# Designing a nanobody against a BolA family regulator

A phenylalanine at the end of a helix is the most distinctive residue of this site, which also takes in nearby loops and a strand. The target is a BolA family transcriptional regulator from Alphaproteobacteria, possibly one domain of it. All structures and binding outcomes here were computed, and none was measured in an assay.

Target sequence: MNRKAKITNILNENLDLYRCYVSDVSESHKGHSGYVKGEETHFEVFIISNDFENKNRLERHKMVNNFLKNEFLGSLHSITYKLMTVSESKKN

Starting nanobody: QVQLQESGGGLVQAGGSLRLSCAASGNTSDILVTGWYRQAPGKEREFVAGINDDETGYADSVKGRFTISRDNAKNTVYLQMNSLKPEDTAVYYCAAATEIRTSLYWGQGTQVTVSS

Folding the sequences together gives this model.
Amino acid sequence: MNRKAKITNILNENLDLYRCYVSDVSESHKGHSGYVKGEETHFEVFIISNDFENKNRLERHKMVNNFLKNEFLGSLHSITYKLMTVSESKKN
Amino acid sequence: QVQLQESGGGLVQAGGSLRLSCAASGNTSDILVTGWYRQAPGKEREFVAGINDDETGYADSVKGRFTISRDNAKNTVYLQMNSLKPEDTAVYYCAAATEIRTSLYWGQGTQVTVSS
């Protein structure tokens, strides 16, 4: 199972997902520290879930990072998050 | 803010052993994962081993030869390297992921040279 699929499965198991979008952006980071050719090292993750209700941005990051902590036991080097409630996703 | 300081690198004969240390300072309670990466001349940095509260992970090339461990009282992570090969020659970097920051903190690296 590739890392994109593993991340998606972990998020689905731990959150009630309204939307979840996981992008492997490793190739746009070629030449940066931590890049490994042929490895999925950098991701962007966009999650819409009401599990984020009553949590500030820092608390949301901590929550999701803890779900994914074992993925950092390999070549995963960076994830950029966009973490919203359903209500927040409908404003704009 | 986390600072990482590697030590224990050096020159060793093939088949020999070496132990690297990574001492962490600063907001060490925020650390989720600590690990080791290495970079040989002309190559990209590659994962070697990692440890969190629950599990360890190893690159296939070092499984059975390298062991990662942690001493929480000293805020220090160790890499025990046994059965060393010339192919293990690299700069070894300590790295950490935290609850708050989504990219790794890096140490400055320590040279390991394995002679045949």

Numbering runs sequentially along each chain and follows no antibody scheme. Each mutant was made from the best design so far, the incumbent, and compared with it. The starting nanobody had no reliable modelled pose.

## 1. Leu32→Arg + Ile51→Thr

Neither binder Leu32 in CDR1 nor Ile51 in CDR2 had assignable contacts. Predicted affinity was lower with the pair replaced. The mutant also lacked a reliable pose, leaving no structural explanation.

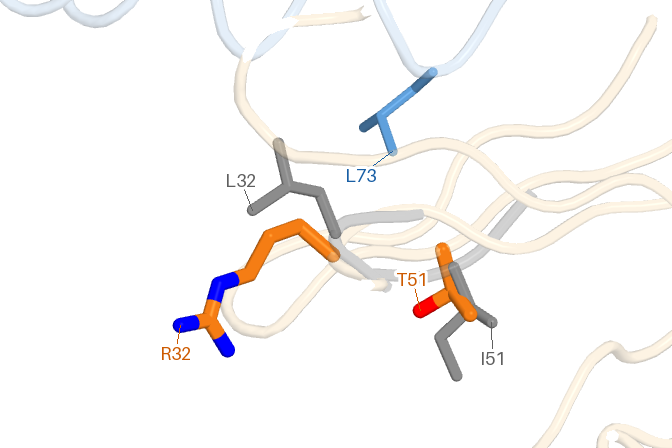
Leu32→Arg + Ile51→Thr near target Leu73, with the old binder laid onto the new pose, old side chains gray, new ones orange and target residues blue. Throughout, dashed lines are the polar contacts of just the one model drawn; only those that persist from model to model count as bonds in the text.

## 2. Thr102→Phe

Binder Thr102, in CDR3, likewise had no known partner. An aromatic ring here left predicted affinity about the same and the pose unresolved, so the starting design remained the incumbent.

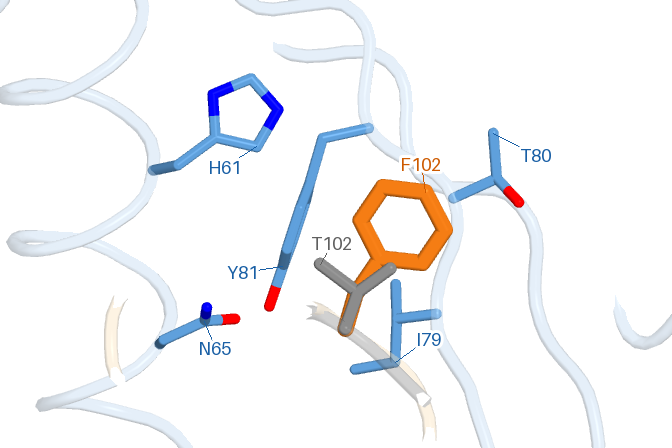
Thr102→Phe with target His61, Asn65, Ile79, Thr80 and Tyr81.

## 3. Ile51→Phe + Gly57→Arg + Glu99→Ser + Leu104→Arg

Two edits fell in CDR2 and two in CDR3, all at positions without established contacts. The calculation favored this mutant, which became the incumbent.

A defined pose emerged. Binder Arg57 hydrogen-bonded to the backbone of target Asn70 and Leu73 and lay against Leu73, which Phe51 only grazed. Binder Arg104 bonded to the backbone of target Phe72 and Leu76 while resting on Phe72 and His77. Binder Ser99 met target Lys62, and its backbone bonded to Asn65. Arginine plausibly suits this helix end and loop because it can reach exposed carbonyls, though no edit was isolated.

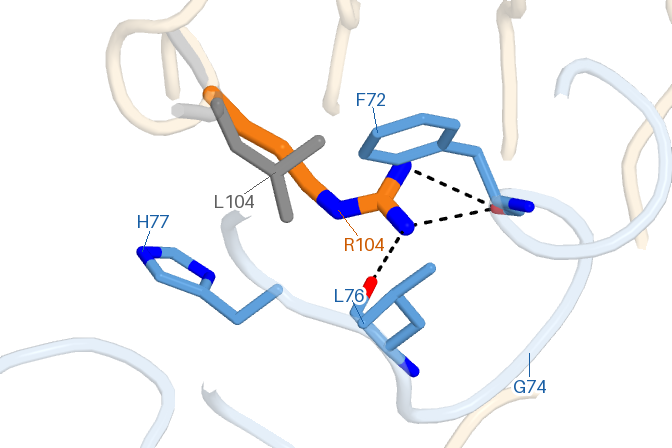
Leu104→Arg with target Phe72, Gly74, Leu76 and His77.

## 4. Ile100→Thr

In CDR3, binder Ile100 rested on target Leu58. Predicted affinity held level with threonine, and the edit was not kept. Thr100 touched both Leu58 and Lys62, suggesting that a smaller branched side chain could cover this helical patch.

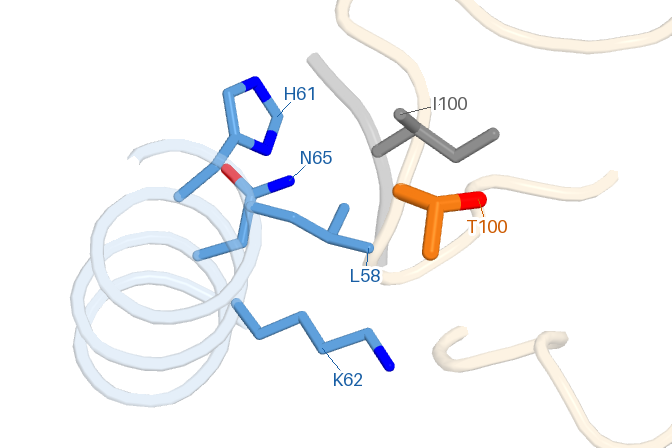
Ile100→Thr with target Leu58, His61, Lys62 and Asn65.

## 5. Asp54→Leu + Ile100→Asp

Binder Asp54 in CDR2 hydrogen-bonded to target Asn70, while Ile100 covered target Leu58. The calculation strongly disfavored this combination, and the pose dissolved. Leucine cannot make that side-chain hydrogen bond, and aspartate would put a charge against a hydrophobic residue. Either could have been responsible.

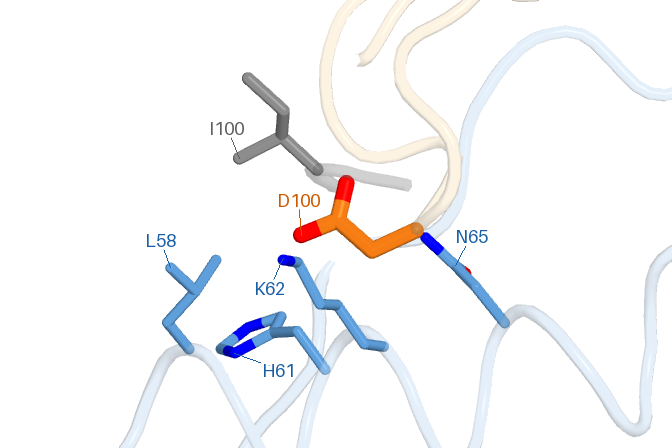
Ile100→Asp with target Leu58, His61, Lys62 and Asn65, the mutant laid onto the earlier pose.

## 6. Gly50→Glu

Binder Gly50, in CDR2, made only glancing contact with target Leu73. With glutamate, predicted affinity was far lower and no dependable pose remained. There was probably too little room for a side chain, let alone a charged one.

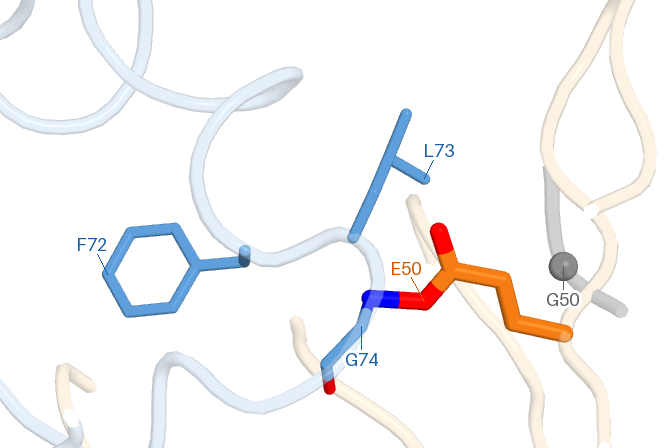
Gly50→Glu with target Phe72, Leu73 and Gly74.

## 7. Gly50→Tyr

The same glycine at the edge of target Leu73 became an uncharged aromatic residue. This too was heavily disfavored by the calculation and lost the pose. Charge could not explain both results, which pointed to crowding or a backbone that needed glycine.

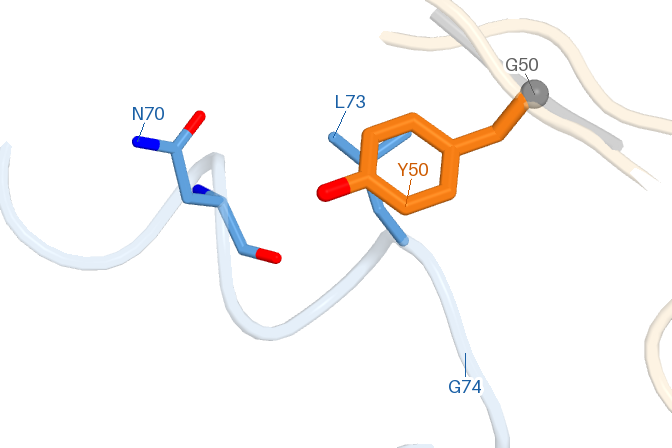
Gly50→Tyr with target Asn70, Leu73 and Gly74, the mutant laid onto the earlier pose.

## 8. Asp53→Asn + Arg101→Lys

Binder Asp53 in CDR2 formed a salt bridge with target Lys69, and Arg101 in CDR3 brushed target His61 and Asn65. Predicted affinity was lower, and the mutant could not be placed reliably. Neutralizing the partner of Lys69 was a likely cause, but the lysine edit may have contributed.

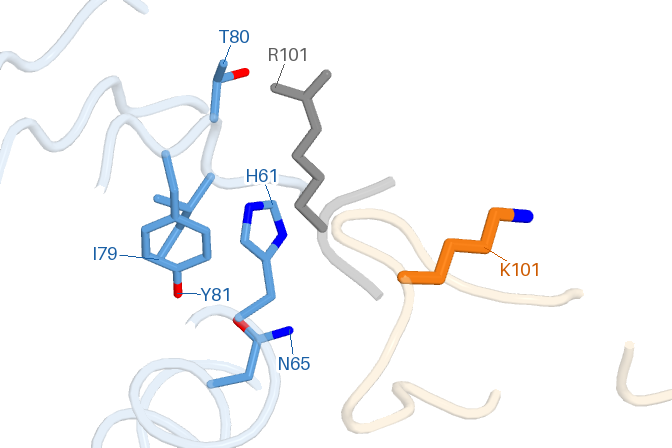
Arg101→Lys with target His61, Asn65, Ile79, Thr80 and Tyr81.

## 9. Thr102→Ala

Binder Thr102 had no persistent contact in the incumbent's pose. Alanine gave higher predicted affinity and was carried forward.

Ala102 formed a backbone-to-backbone hydrogen bond with target Ile79 and nestled against Ile79 and Tyr81, while binder Ser103 shifted from target His77 to Ser78. The small methyl group probably let CDR3 approach the strand closely enough to pair with it. Phenylalanine had brought no gain here, albeit in a design without a defined pose.

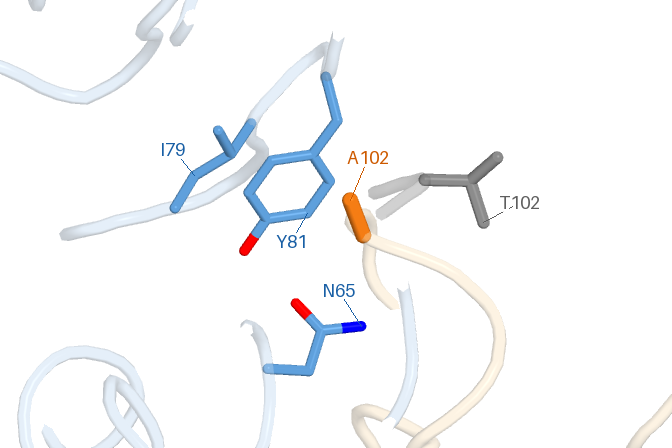
Thr102→Ala with target Asn65, Ile79 and Tyr81, the old binder laid onto the new pose.

## 10. Gly50→Ile + Arg57→Leu + Ser99→Gln + Arg104→Gln

Binder Gly50 bordered target Leu73, and Ser99 met Lys62 and Asn65. Arg57 bonded to the target backbone at Leu73, and Arg104 at Phe72, Gly74 and Leu76. Predicted affinity fell steeply, and no credible pose survived. Removing both arginines may have been costly, but replacing Gly50 alone had already done comparable damage.

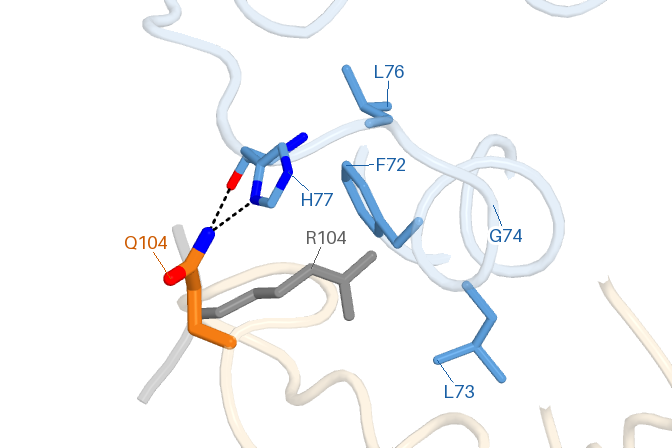
Arg104→Gln with target Phe72, Leu73, Gly74, Leu76 and His77.

## 11. Val33→Met

From CDR1, binder Val33 pressed against target Lys69, Phe72 and Leu73. The calculation disfavored methionine. Met33 kept the two hydrophobic partners but lost Lys69, and a new bond from binder Tyr37 to the Phe72 backbone did not compensate. Compact, branched valine seemed to fit this junction better than a long, flexible chain.

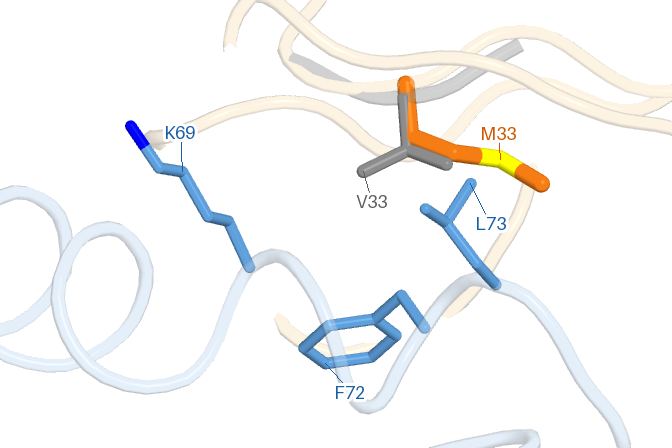
Val33→Met with target Lys69, Phe72 and Leu73.

## 12. Asp54→Glu + Ala97→Ile

Binder Asp54 bonded to target Asn70, and Ala97 in CDR3 touched target Phe72. Predicted affinity was much higher, making this mutant the incumbent.

Glu54 lay along target Lys69 and formed a salt bridge with it, while Ile97 stayed on Phe72. Binder Asn52 gained a bond to the Lys69 backbone, Tyr37 reached Gly74, and Ala102 reached Phe72. Binder Arg104 stopped leaning on that ring, and Ser103 loosened from Ser78. The longer acid and the larger hydrophobic group could both have helped, but their shares were not separated.

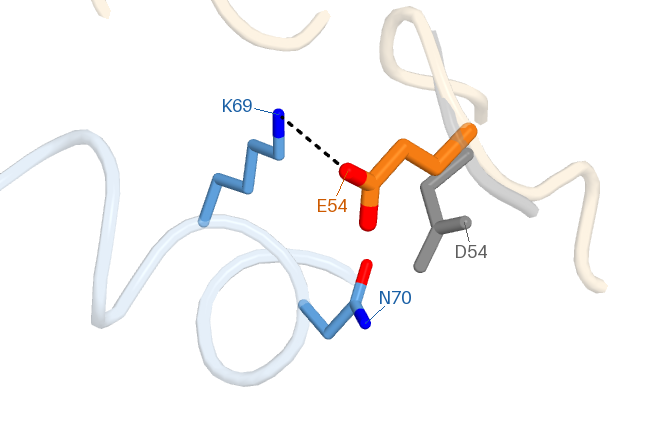
Asp54→Glu with target Lys69 and Asn70.

## 13. Ile100→Thr

Binder Ile100 now spanned target Leu58 and Lys62. The calculation again had no clear preference, so isoleucine stayed. Thr100 kept both partners. Elsewhere, binder Tyr37 and Arg104 gained contacts with target His77 as Ala102 lost Phe72, possibly an even trade.

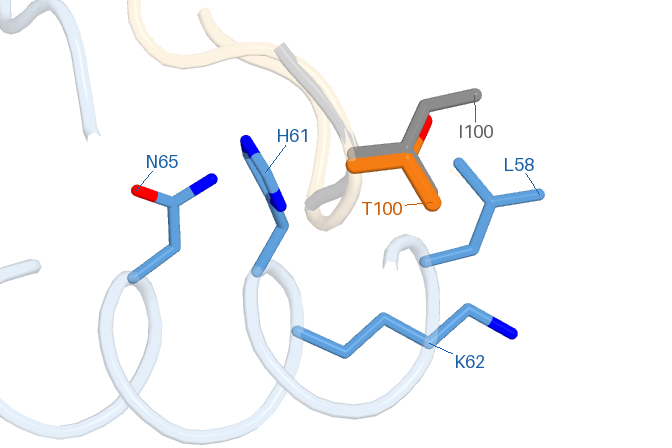
Ile100→Thr with target Leu58, His61, Lys62 and Asn65.

## 14. Ile100→Thr + Ser103→Glu

Binder Ile100 sat on target Leu58 and Lys62, and Ser103 in CDR3 skimmed His77 and Ser78. Predicted affinity was essentially unchanged, and the incumbent stood. Both new residues kept the old contacts, while binder Arg104 gained a bond to target His77 and Tyr37 lost Gly74. Position 103 was probably peripheral enough to tolerate a charge.

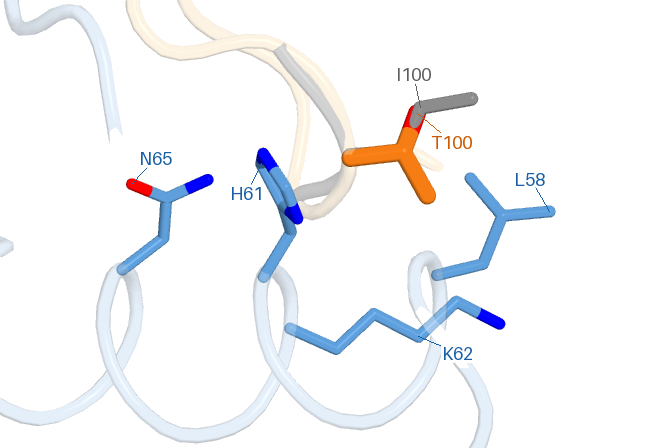
Ile100→Thr with target Leu58, His61, Lys62 and Asn65.

## 15. Thr98→Asn + Ser99→Gly

In CDR3, binder Thr98 lightly touched target Asn65, to which the Ser99 backbone was bonded. This pair was disfavored by the calculation.

Both contacts persisted. Binder Asp30 even gained a salt bridge to target Lys62, and Glu55 and Arg57 bonded to Asn70, although Val33 lost Lys69. The contacts did not clearly explain the decline, but glycine may have made the loop too flexible.

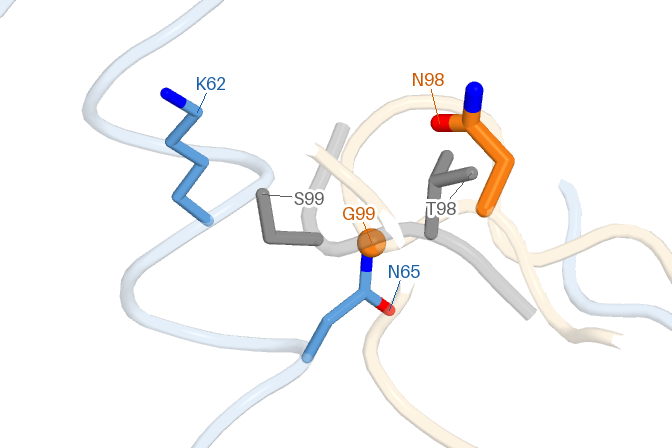
Thr98→Asn + Ser99→Gly with target Lys62 and Asn65.

## 16. Leu32→Ile + Phe51→Leu + Arg57→Met + Ser99→Ala

Binder Leu32 lay across target Asn65 and Lys69. Phe51 grazed target Leu73, Arg57 lay on it and bonded to its backbone, and Ser99 bonded to Asn65. The mutant's predicted affinity was far lower.

Ile32 no longer reached Lys69, and Met57 touched Leu73 without the hydrogen bond. Leu51 and Ala99 kept the old contacts, with Ala99 adding Lys62. Binder Asn52, Tyr37 and Glu44 lost contacts with target Lys69, Gly74 and Val36 respectively, while Glu55 and Ser103 gained Asn70 and Ser78. A looser hold around Lys69 and Leu73 was a plausible cause, though no single edit could be blamed.

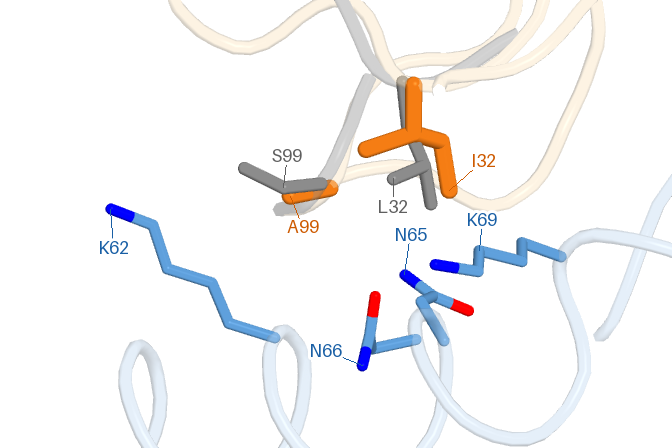
Leu32→Ile + Ser99→Ala with target Lys62, Asn65, Asn66 and Lys69.

## 17. Thr28→Val + Thr34→Ser + Ser103→Gln

Binder Thr28 and Thr34 in CDR1 had no lasting target contact, and Ser103 skimmed target His77 and Ser78. The calculation favored the mutant, and all three edits were kept.

None of the new residues added a contact, but binder Tyr37 settled against target His77 and Arg104 hydrogen-bonded to it. The same gains had appeared in mutant 13 without benefit, so they could not fully explain this result.

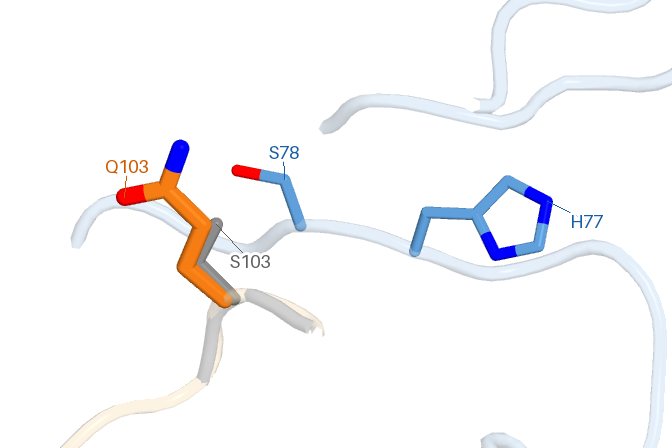
Ser103→Gln with target His77 and Ser78.

## What the predictions favor

The best design overall was mutant 17, which also carried the edits of mutants 3, 9 and 12. It had a confidently modelled interface and far higher predicted affinity than the start.

Final nanobody: QVQLQESGGGLVQAGGSLRLSCAASGNVSDILVSGWYRQAPGKEREFVAGFNDEETRYADSVKGRFTISRDNAKNTVYLQMNSLKPEDTAVYYCAAITSIRAQRYWGQGTQVTVSS

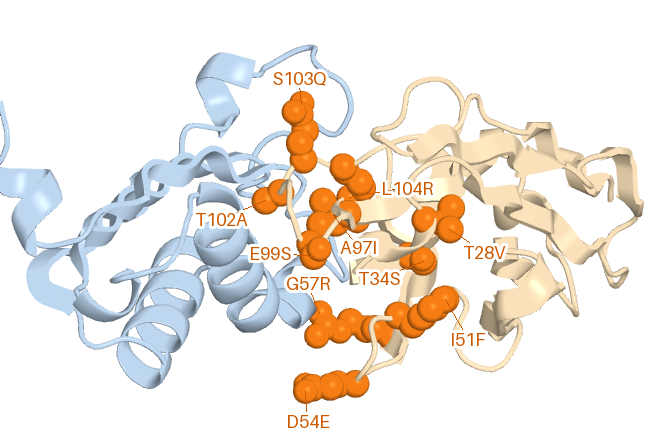
The final complex, with the target pale blue, the binder pale orange and side chains that differ from the start as orange spheres.

The predictions favored hydrophobic cover for target Phe72 and Leu73, supplied by binder Val33, Ile97 and framework Phe47. Around that patch, the best design used Arg57, Arg104 and Tyr37 to hydrogen-bond to the target backbone from Phe72 to His77. Target Lys69 was best served by two acids, binder Asp53 and Glu54, with Leu32 and Asn52 alongside. At the target strand, a small residue at binder position 102 was favored, its backbone pairing with Ile79.

Binder position 100 accepted isoleucine or threonine over target Leu58, and position 103 tolerated several polar residues. The clearest things to avoid were a large side chain at binder position 50 and methionine at 33. Removing the CDR2 acids or the two arginines, replacing Leu32 and putting aspartate at 100 were also disfavored, though only in combination with other edits.